# Mutating a minibinder against a bacterial SAM-dependent methyltransferase

Target methyltransferase: MKNNIFSDYPLEYDRWYDDNKNVYWPEIITLKRVVKKEEFGLEVGVGTGRFAIPLGVDIGIDPSFEMLQIAQTRGIEVVKGVGEDIPFKCDTFDYVLFVTTVCFLDNPVSAFKEAKRVLKKGGKLVIGMIPKESVLGKYHMRNREKSRFFRNAVFYNTEEIVRELKHMGFNKFKILQTLINYPDEKQYGKYSKIQKGYDRGSFVVITAKK

Starting binder, 70 residues: MKYNVLVLDPKDPKKIKRGTVYEDKDGELIVKIKSSGKTREVEIENLEAFAKKNPKVLTSEGYQVVISPR

In silico complex, binder last:
């Protein structure tokens, strides 16, 4: 991730989650279905630790020193790095987690290859993302110039990501979705639904085995 | 010397330990690791990587030692 905007405005990015709990909480709850505290995990693009902390992730990497300083004060073990060159040995982690990170990677294929390398045999890759085809994905694309953080993001279809992971030899796919009726605030605030698949939700969690 | 040092024990990787980096009188970078009340020193042989200030991983006595700029 070569975009330095996160380094310039880490508190603004972090504060968004405080103001948008109707998005944040369903995403956390969905990720908790596939990430367990007992497992040894890495988050790529850990940012300020907003997902790593409630999920119990062990180690986070991010290219932004400023983001990592905040994550570290929150109790996450951090390493400055990029997903395309993960500074760990092969067969280290039970899971590797990307949350709203794939859209900022310079080379997603390279990052997935590195994730596969550092995963233990039978370990899992977990990707939480805003699909290009979703309501929220379309919103970010239409409002690109107004968004400080998503201006340079590249959004992908769910099927593209799954196809690439299958090509790389990942198997046993599980896909969950939430934010089904975004932006209906009543639906999200009262009933945060998690469903199998990816055809409706503005947040999708792809899980695949090495 | 501003480095973040993580030490992974292959037998218990979830108990992540921290180390420190200092430079000895000969200019060699030394990693100090405190584990179970013991202090261990590991000389860092890849000086070129530190000159670039990129994160590096090495293995010492079965431990995975990850060193990154801070």
């Amino acid at each position: 991730m070569k975009n330095n905007i996160f380094s310039d405005y880490p508190l603004e990015y972090d504060r968004w989650y405080d103001d948008n709990k109707n998005v944040y909480w369903p995403e956390i709850i969905t990720l908790k279905r596939v990430v367990k505290k007992e497992e040894f995990g890495l988050e790529v693009g850990v940012g300020t630790g907003r997902f790593a902390i409630p999920l119990g992730v062990d180690i986070g990497i991010d290219p932004s020193f400023e983001m990592l300083q905040i994550a570290q004060t929150r109790g996450i073990e951090v390493v400055k790095g990029v997903g395309e060159d993960i500074p760990f040995k092969c067969d280290t982690f039970d899971y590797v987690l990307f949350v709203t990170t794939v859209c900022f990677l310079d080379n997603p294929v390279s990052a997935f290859k590195e994730a596969k390398r550092v995963l233990k045999k039978g370990g899992k890759l977990v990707i939480g993302m805003i699909p290009k085809e979703s309501v929220l994905g379309k919103y970010h694309m239409r409002n690109r110039e107004k968004s400080r953080f998503f201006r340079n993001a590249v959004f992908y279809n769910t099927e593209e990501i799954v196809r690439e992971l299958k090509h790389m030899g990942f198997n046993k796919f599980k896909i969950l979705q939430t934010l089904i009726n975004y932006p209906d605030e009543k639906q999200y605030g009262k009933y945060s639904k998690i469903q199998k698949g990816y055809d409706r939700g503005s947040f999708v969690v792809i899980t695949a085995k090495k | 010397m501003k480095y973040n040092v993580l030490v992974l024990d292959p037998k218990d990787p979830k108990k992540i330990k921290r180390g420190t980096v200092y430079e000895d009188k000969d200019g060699e970078l030394i990693v100090k690791i405190k584990s179970s009340g013991k202090t261990r020193e590991v000389e860092i042989e890849n000086l070129e990587a530190f000159a670039k200030k990129n994160p590096k991983v090495l293995t010492s006595e079965g431990y995975q030692v990850v060193i990154s700029p801070r």

The site centres on a hydrophobic patch formed by target Phe40, Ile59, Val79, Pro87 and Phe88, which binder Leu6, Leu8, Val57 and Val66 help cover. Around it, the target offers acidic Asp58 and Glu77 and exposed backbone groups. Every structure and binding outcome here is a computed prediction, with no assay behind it.

Each mutant is built on, and compared with, the best design so far. Residues belong to the binder unless marked as the target's.

## Mutant 1

With histidine in place of Arg18 and lysine in place of Ile30, the binder is predicted to engage more strongly. Loop position 18 trades a salt bridge with target Glu77 for a hydrogen bond, while strand position 30 has no lasting contact either way. The shorter histidine may fit this edge better, though neither mutation is tested alone. Both carry forward.

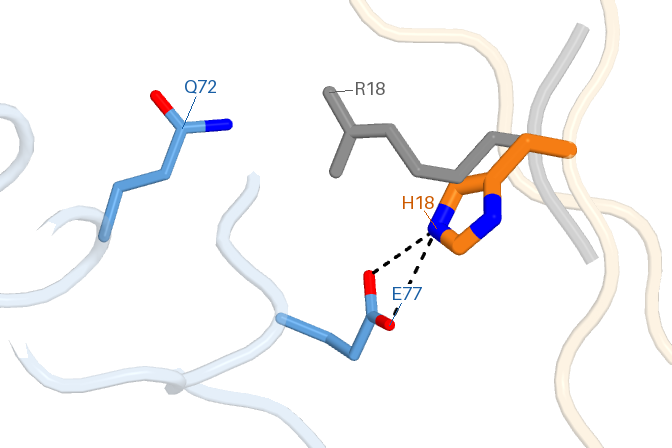
Histidine in place of Arg18 near target Gln72 and Glu77, with the old side chain gray, the new one orange and target residues blue. Throughout, dashed lines are the polar contacts of just the one model drawn; the text goes by what most predictions agree on, which may be fewer bonds.

## Mutant 2

For aspartate in place of Glu45 and lysine in place of Glu48, the computed call is no difference. Neither loop position 45 nor helix position 48 holds the target, which may be why even a charge reversal is tolerated. Pro55 loses contact with target Val79, and the mutant is set aside.

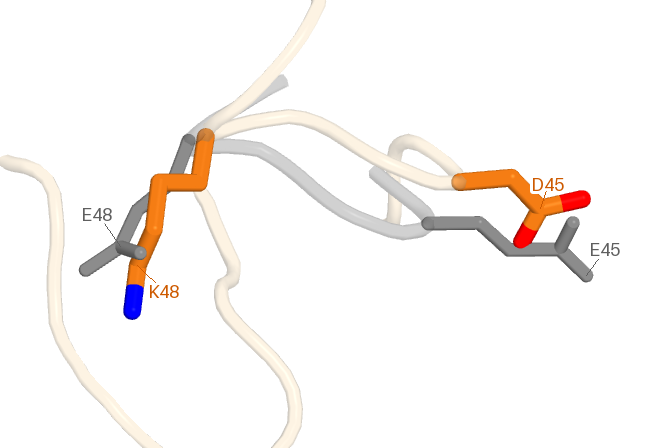
Aspartate in place of Glu45 and lysine in place of Glu48, with no target residue near enough to draw.

## Mutant 3

Phenylalanine in place of Leu8, tyrosine in place of Pro13 and threonine in place of Val57 have an unfavorable predicted effect. Both aromatics keep their predecessors' partners. Thr57 retains target Phe88 but loses target Pro87 and Lys89, and Leu6 leaves target Val79. Swapping a methyl for a hydroxyl may suit this greasy patch poorly.

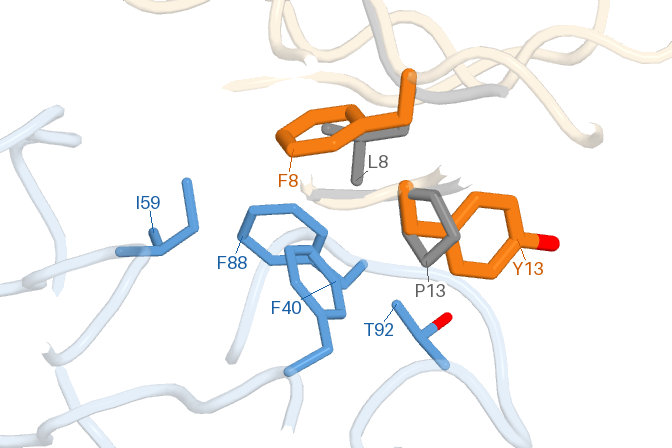
Phenylalanine in place of Leu8 and tyrosine in place of Pro13, with target Phe40, Ile59, Phe88 and Thr92.

## Mutant 4

Glutamine in place of Pro13, leucine in place of Pro55, tyrosine in place of Leu58 and leucine in place of Ser68 give a much worse predicted binder. Gln13 adds hydrogen bonds to target Thr92 and Lys120, and Tyr58 rests on target Lys89. However, position 55 releases target Val79, Lys80 and Pro87, while positions 68 and 4 lose hydrogen bonds to the target backbone at Lys80 and Val78. The losses plausibly outweigh the gains.

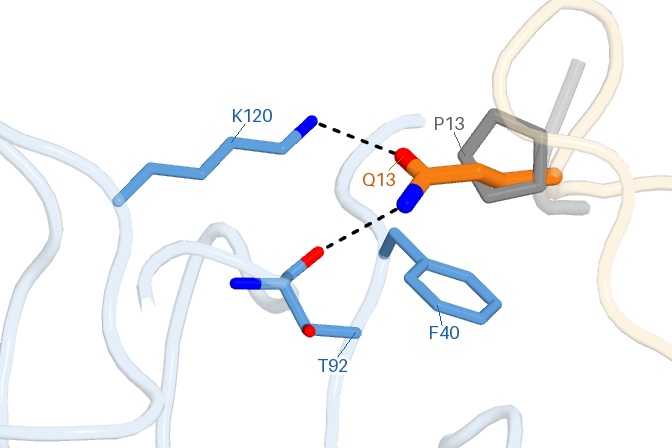
Glutamine in place of Pro13, with target Phe40, Thr92 and Lys120.

## Mutant 5

It seems from the prediction that leucine in place of Lys17, arginine in place of His18, asparagine in place of Ser36 and glutamate in place of Arg70 hurt binding. Arg18 restores the salt bridge to target Glu77, position 70 loses a faint contact with target Gln72, and the other two make no stable contact. This fits a preference for His18 without proving it.

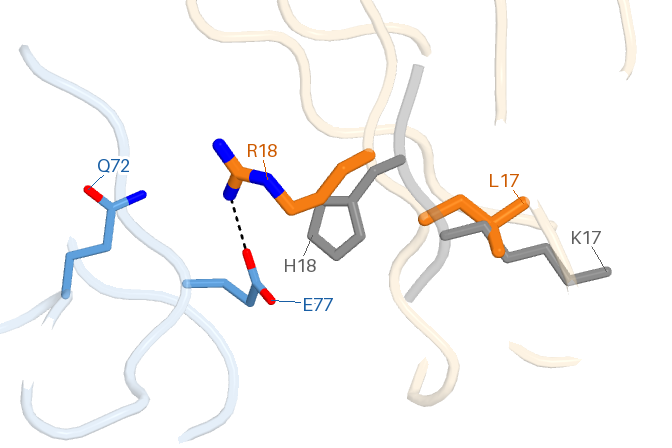
Arginine in place of His18 and leucine in place of Lys17, with target Gln72 and Glu77.

## Mutant 6

With asparagine in place of Ser36, lysine in place of Glu48, leucine in place of Ala51 and tyrosine in place of Lys56, modelled binding is stronger. None touches the target consistently before or after, so the contacts don't explain the gain. All four carry forward.

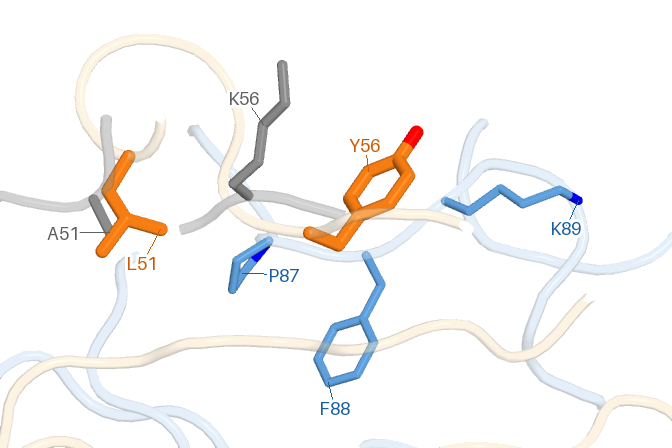
Tyrosine in place of Lys56 and leucine in place of Ala51, with target Pro87, Phe88 and Lys89 and the old binder overlaid on the new pose.

## Mutant 7

For methionine in place of Leu8, arginine in place of His18 and tyrosine in place of Arg70, the computed call is far worse. Leu8, on the first strand, spans target Phe40, Ile59 and Phe88, whereas methionine reaches only the last. Arg18 again pairs with target Glu77. Tyr70 gains broad packing around target Phe65 and a hydrogen bond to target Gln72, but contacts at the tail apparently cannot offset the other changes.

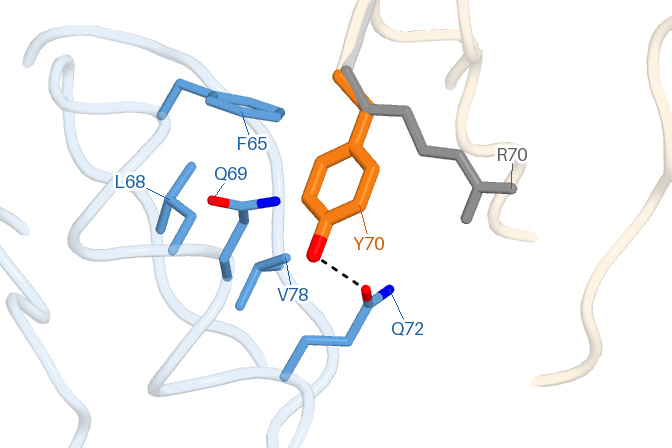
Tyrosine in place of Arg70, with target Phe65, Leu68, Gln69, Gln72 and Val78.

## Mutant 8

Lysine in place of Pro13, glutamate in place of Lys38, alanine in place of Ile44 and asparagine in place of Gln64 have a strongly unfavorable predicted effect. Asn64, one methylene shorter, loses the hydrogen bonds to target Thr92 and the backbone of target Lys89. Lys13 gains backbone bonds at target Asp91 and Thr92 but brings its positive charge near target Lys120. Either could be costly, while positions 38 and 44 stay out of the interface.

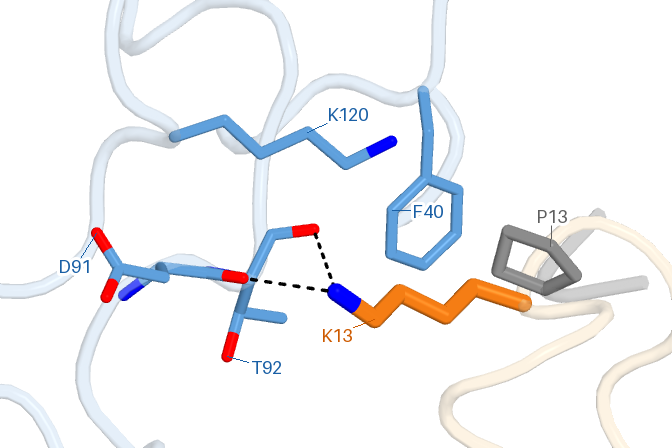
Lysine in place of Pro13, with target Phe40, Asp91, Thr92 and Lys120.

## Mutant 9

Tyrosine in place of Leu6 and alanine in place of Ser68 are expected to make a much worse binder. Leu6 sits on target Val79, and tyrosine spreads along target Glu77 to Val79, bonding to the backbone. Meanwhile Asn4, Leu8 and Val66 lose target Val78, Ile59 and Val79 respectively, so the ring may displace its neighbours. Position 68 only grazes the target either way.

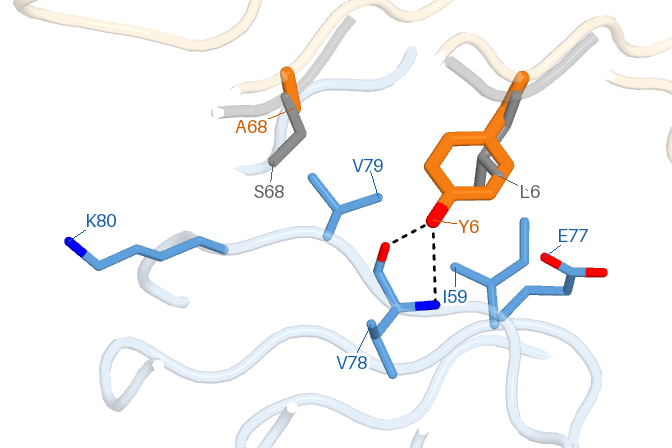
Tyrosine in place of Leu6 and alanine in place of Ser68, with target Ile59 and Glu77 to Lys80.

## Mutant 10

Valine in place of both Pro13 and Tyr56, tyrosine in place of Gln64 and tryptophan in place of Val66 seem very damaging to predicted binding. No reliable binding orientation emerges, so new contacts can't be read. Gln64 had supplied hydrogen bonds and Val66 had covered target Val79 and Phe88, and two large rings on that strand may simply not fit.

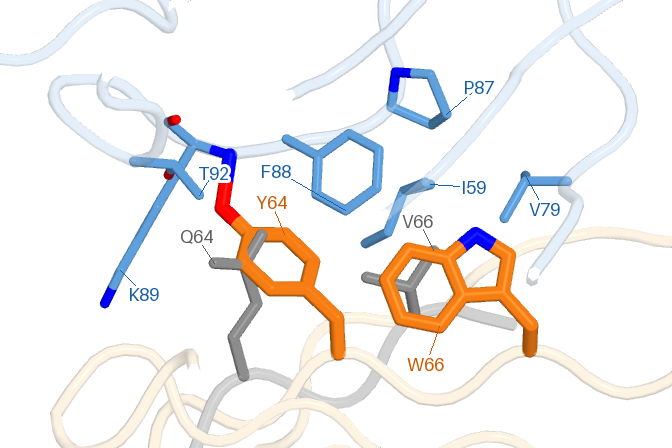
Tyrosine in place of Gln64 and tryptophan in place of Val66, with target Ile59, Val79, Pro87 to Lys89 and Thr92.

## Mutant 11

With arginine in place of Lys14, tyrosine in place of Leu58 and leucine in place of Arg70, the binder is predicted to engage about as strongly as before. Arg14 loses the backbone bond to target Glu39 but keeps the one to target Lys37 and the salt bridge to target Asp58, which may suffice. Leu70 adds packing on target Phe65, Leu68 and Val78. The mutant is not kept.

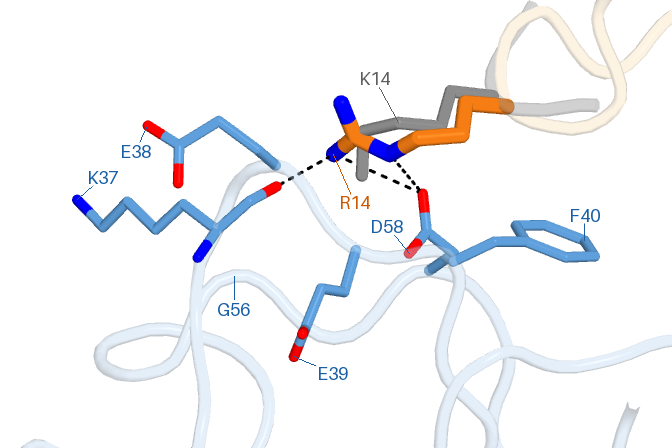
Arginine in place of Lys14, with target Lys37 to Phe40, Gly56 and Asp58.

## Mutant 12

For aspartate in place of Asn4, arginine in place of Lys14 and phenylalanine in place of Leu58, the computed call is worse. Arg14 behaves as in mutant 11 and position 58 still only brushes target Lys89, so suspicion falls on Asp4. It lacks asparagine's amide donor and loses the backbone hydrogen bond to target Val78. Leu8 also slips off target Ile59.

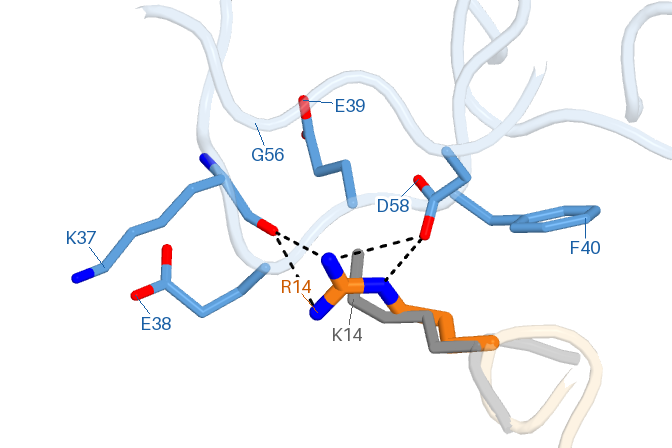
Arginine in place of Lys14 in this mutant, beside target Lys37 to Phe40, Gly56 and Asp58.

## Mutant 13

Methionine in place of Asn4, asparagine in place of Ile16 and glutamine in place of Tyr56 have a strongly unfavorable modelled effect. Met4 exchanges the bond to target Val78 for wider packing, polar Asn16 gives up isoleucine's contacts with target Ile59 and Glu77, and Gln56 skims target Pro87. New packing apparently fails to replace the lost anchors.

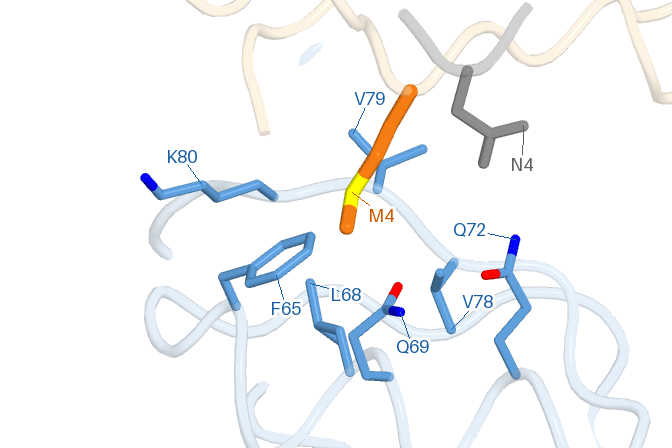
Methionine in place of Asn4, with target Phe65, Leu68, Gln69, Gln72 and Val78 to Lys80.

## Mutant 14

Aspartate in place of Lys14 and valine in place of Tyr56 give a much worse predicted binder, with no dependable placement on the target. Tyr56 had no lasting contact, but Lys14 paired with target Asp58 and bonded to the target backbone at Lys37 and Glu39. A carboxylate there would probably be repelled.

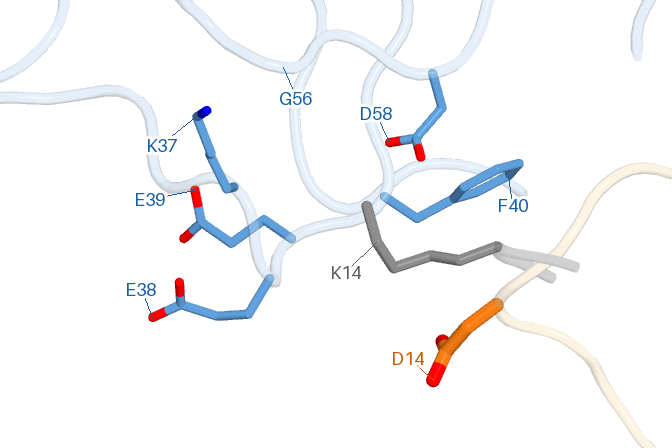
Aspartate in place of Lys14, overlaid on the earlier pose, with target Lys37 to Phe40, Gly56 and Asp58.

## Mutant 15

It seems from the prediction that aspartate in place of Glu45, arginine in place of Asn54 and leucine in place of Pro69 help binding. None of these positions held the target before. Now Arg54 reaches from its loop to form a salt bridge with target Asp85, the likeliest contributor, since Leu69 only grazes target Lys80 and Asp45 stays unengaged. All three carry forward.

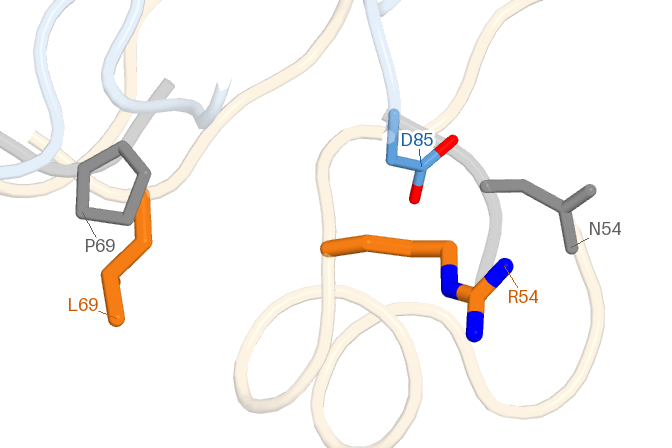
Arginine in place of Asn54 and leucine in place of Pro69, with target Asp85 and the old binder overlaid on the new pose.

## Mutant 16

With phenylalanine in place of Leu8, isoleucine in place of Leu58 and lysine in place of Arg70, modelled binding is far weaker. Ile58 and Lys70 settle against target Lys89 and Phe65, but Phe8 misses target Ile59 and Val57 loses target Pro87 and Phe88. The rigid ring may change how the binder sits on the patch.

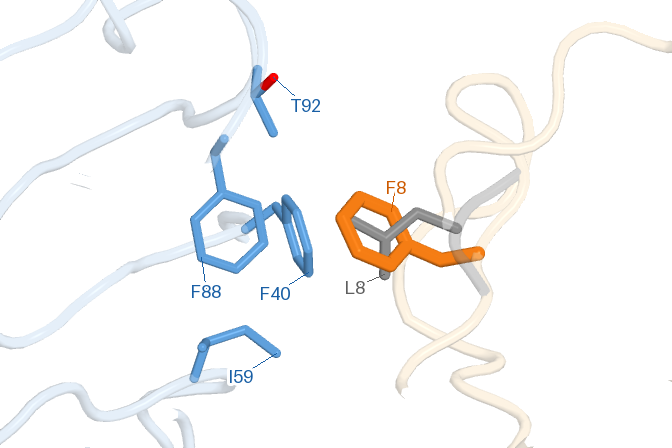
Phenylalanine in place of Leu8, with target Phe40, Ile59, Phe88 and Thr92.

## Mutant 17

For glycine in place of Leu6, glutamate in place of Ser68, valine in place of Leu69 and tyrosine in place of Arg70, the computed call is far worse. The complex is too uncertain to assign contacts. Positions 68 to 70 had touched only lightly, whereas glycine removes the side chain covering target Val79 and may loosen the strand.

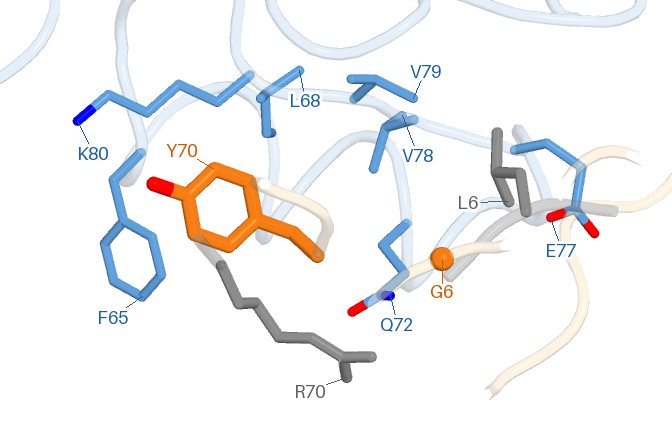
Tyrosine in place of Arg70 and glycine in place of Leu6, with target Phe65, Leu68, Gln72 and Glu77 to Lys80.

## Mutant 18

Alanine in place of Pro13 and isoleucine in place of Gln64 have a strongly unfavorable predicted effect. Ala13 still meets target Phe40, but nonpolar Ile64 loses the hydrogen bonds to target Lys89 and Thr92 and the packing on target Phe88. Asn4 and Arg54 lose their polar contacts too. Together with mutant 8, this suggests position 64 needs both glutamine's reach and its amide.

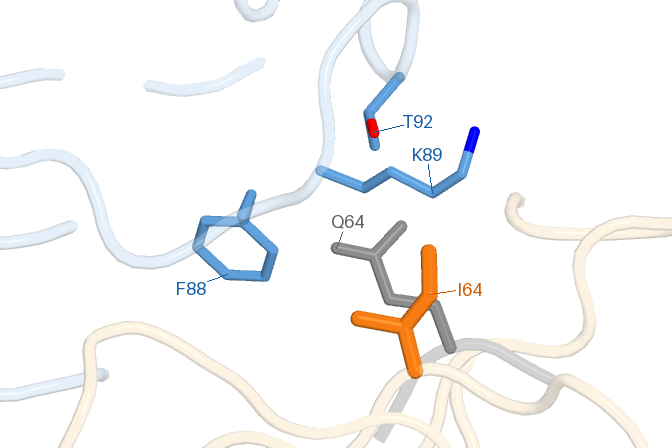
Isoleucine in place of Gln64, with target Phe88, Lys89 and Thr92.

## The final design and what this target wants

The best design is mutant 15, which inherits the mutations of mutants 1 and 6 and is predicted to bind far better than the start.

Final sequence: MKYNVLVLDPKDPKKIKHGTVYEDKDGELKVKIKSNGKTREVEIDNLKAFLKKRPYVLTSEGYQVVISLR

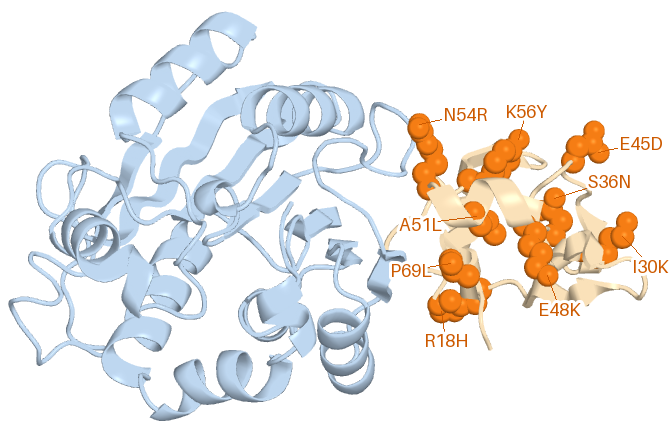
The final complex, with the target pale blue, the binder pale orange and side chains that differ from the start as orange spheres.

The predictions favor medium-sized aliphatic side chains over the hydrophobic patch: Leu6, Leu8, Ile16, Val57 and Val66, flanked by Pro13 and Pro55. Around them, they favor amides at Asn4 for target Val78 and at Gln64 for target Lys89 and Thr92, His18 for target Glu77, and positive charges at positions 14 and 54 for target Asp58 and Asp85.

They disfavor large rings at positions 6, 8, 64 and 66, glycine at 6, acids at 4 or 14, and polar residues at 16 or 57. Because the mutations come in groups, each preference is an inference. The recurring pattern is that extra contacts at the rim do not rescue predicted binding when central packing or the existing polar anchors are lost.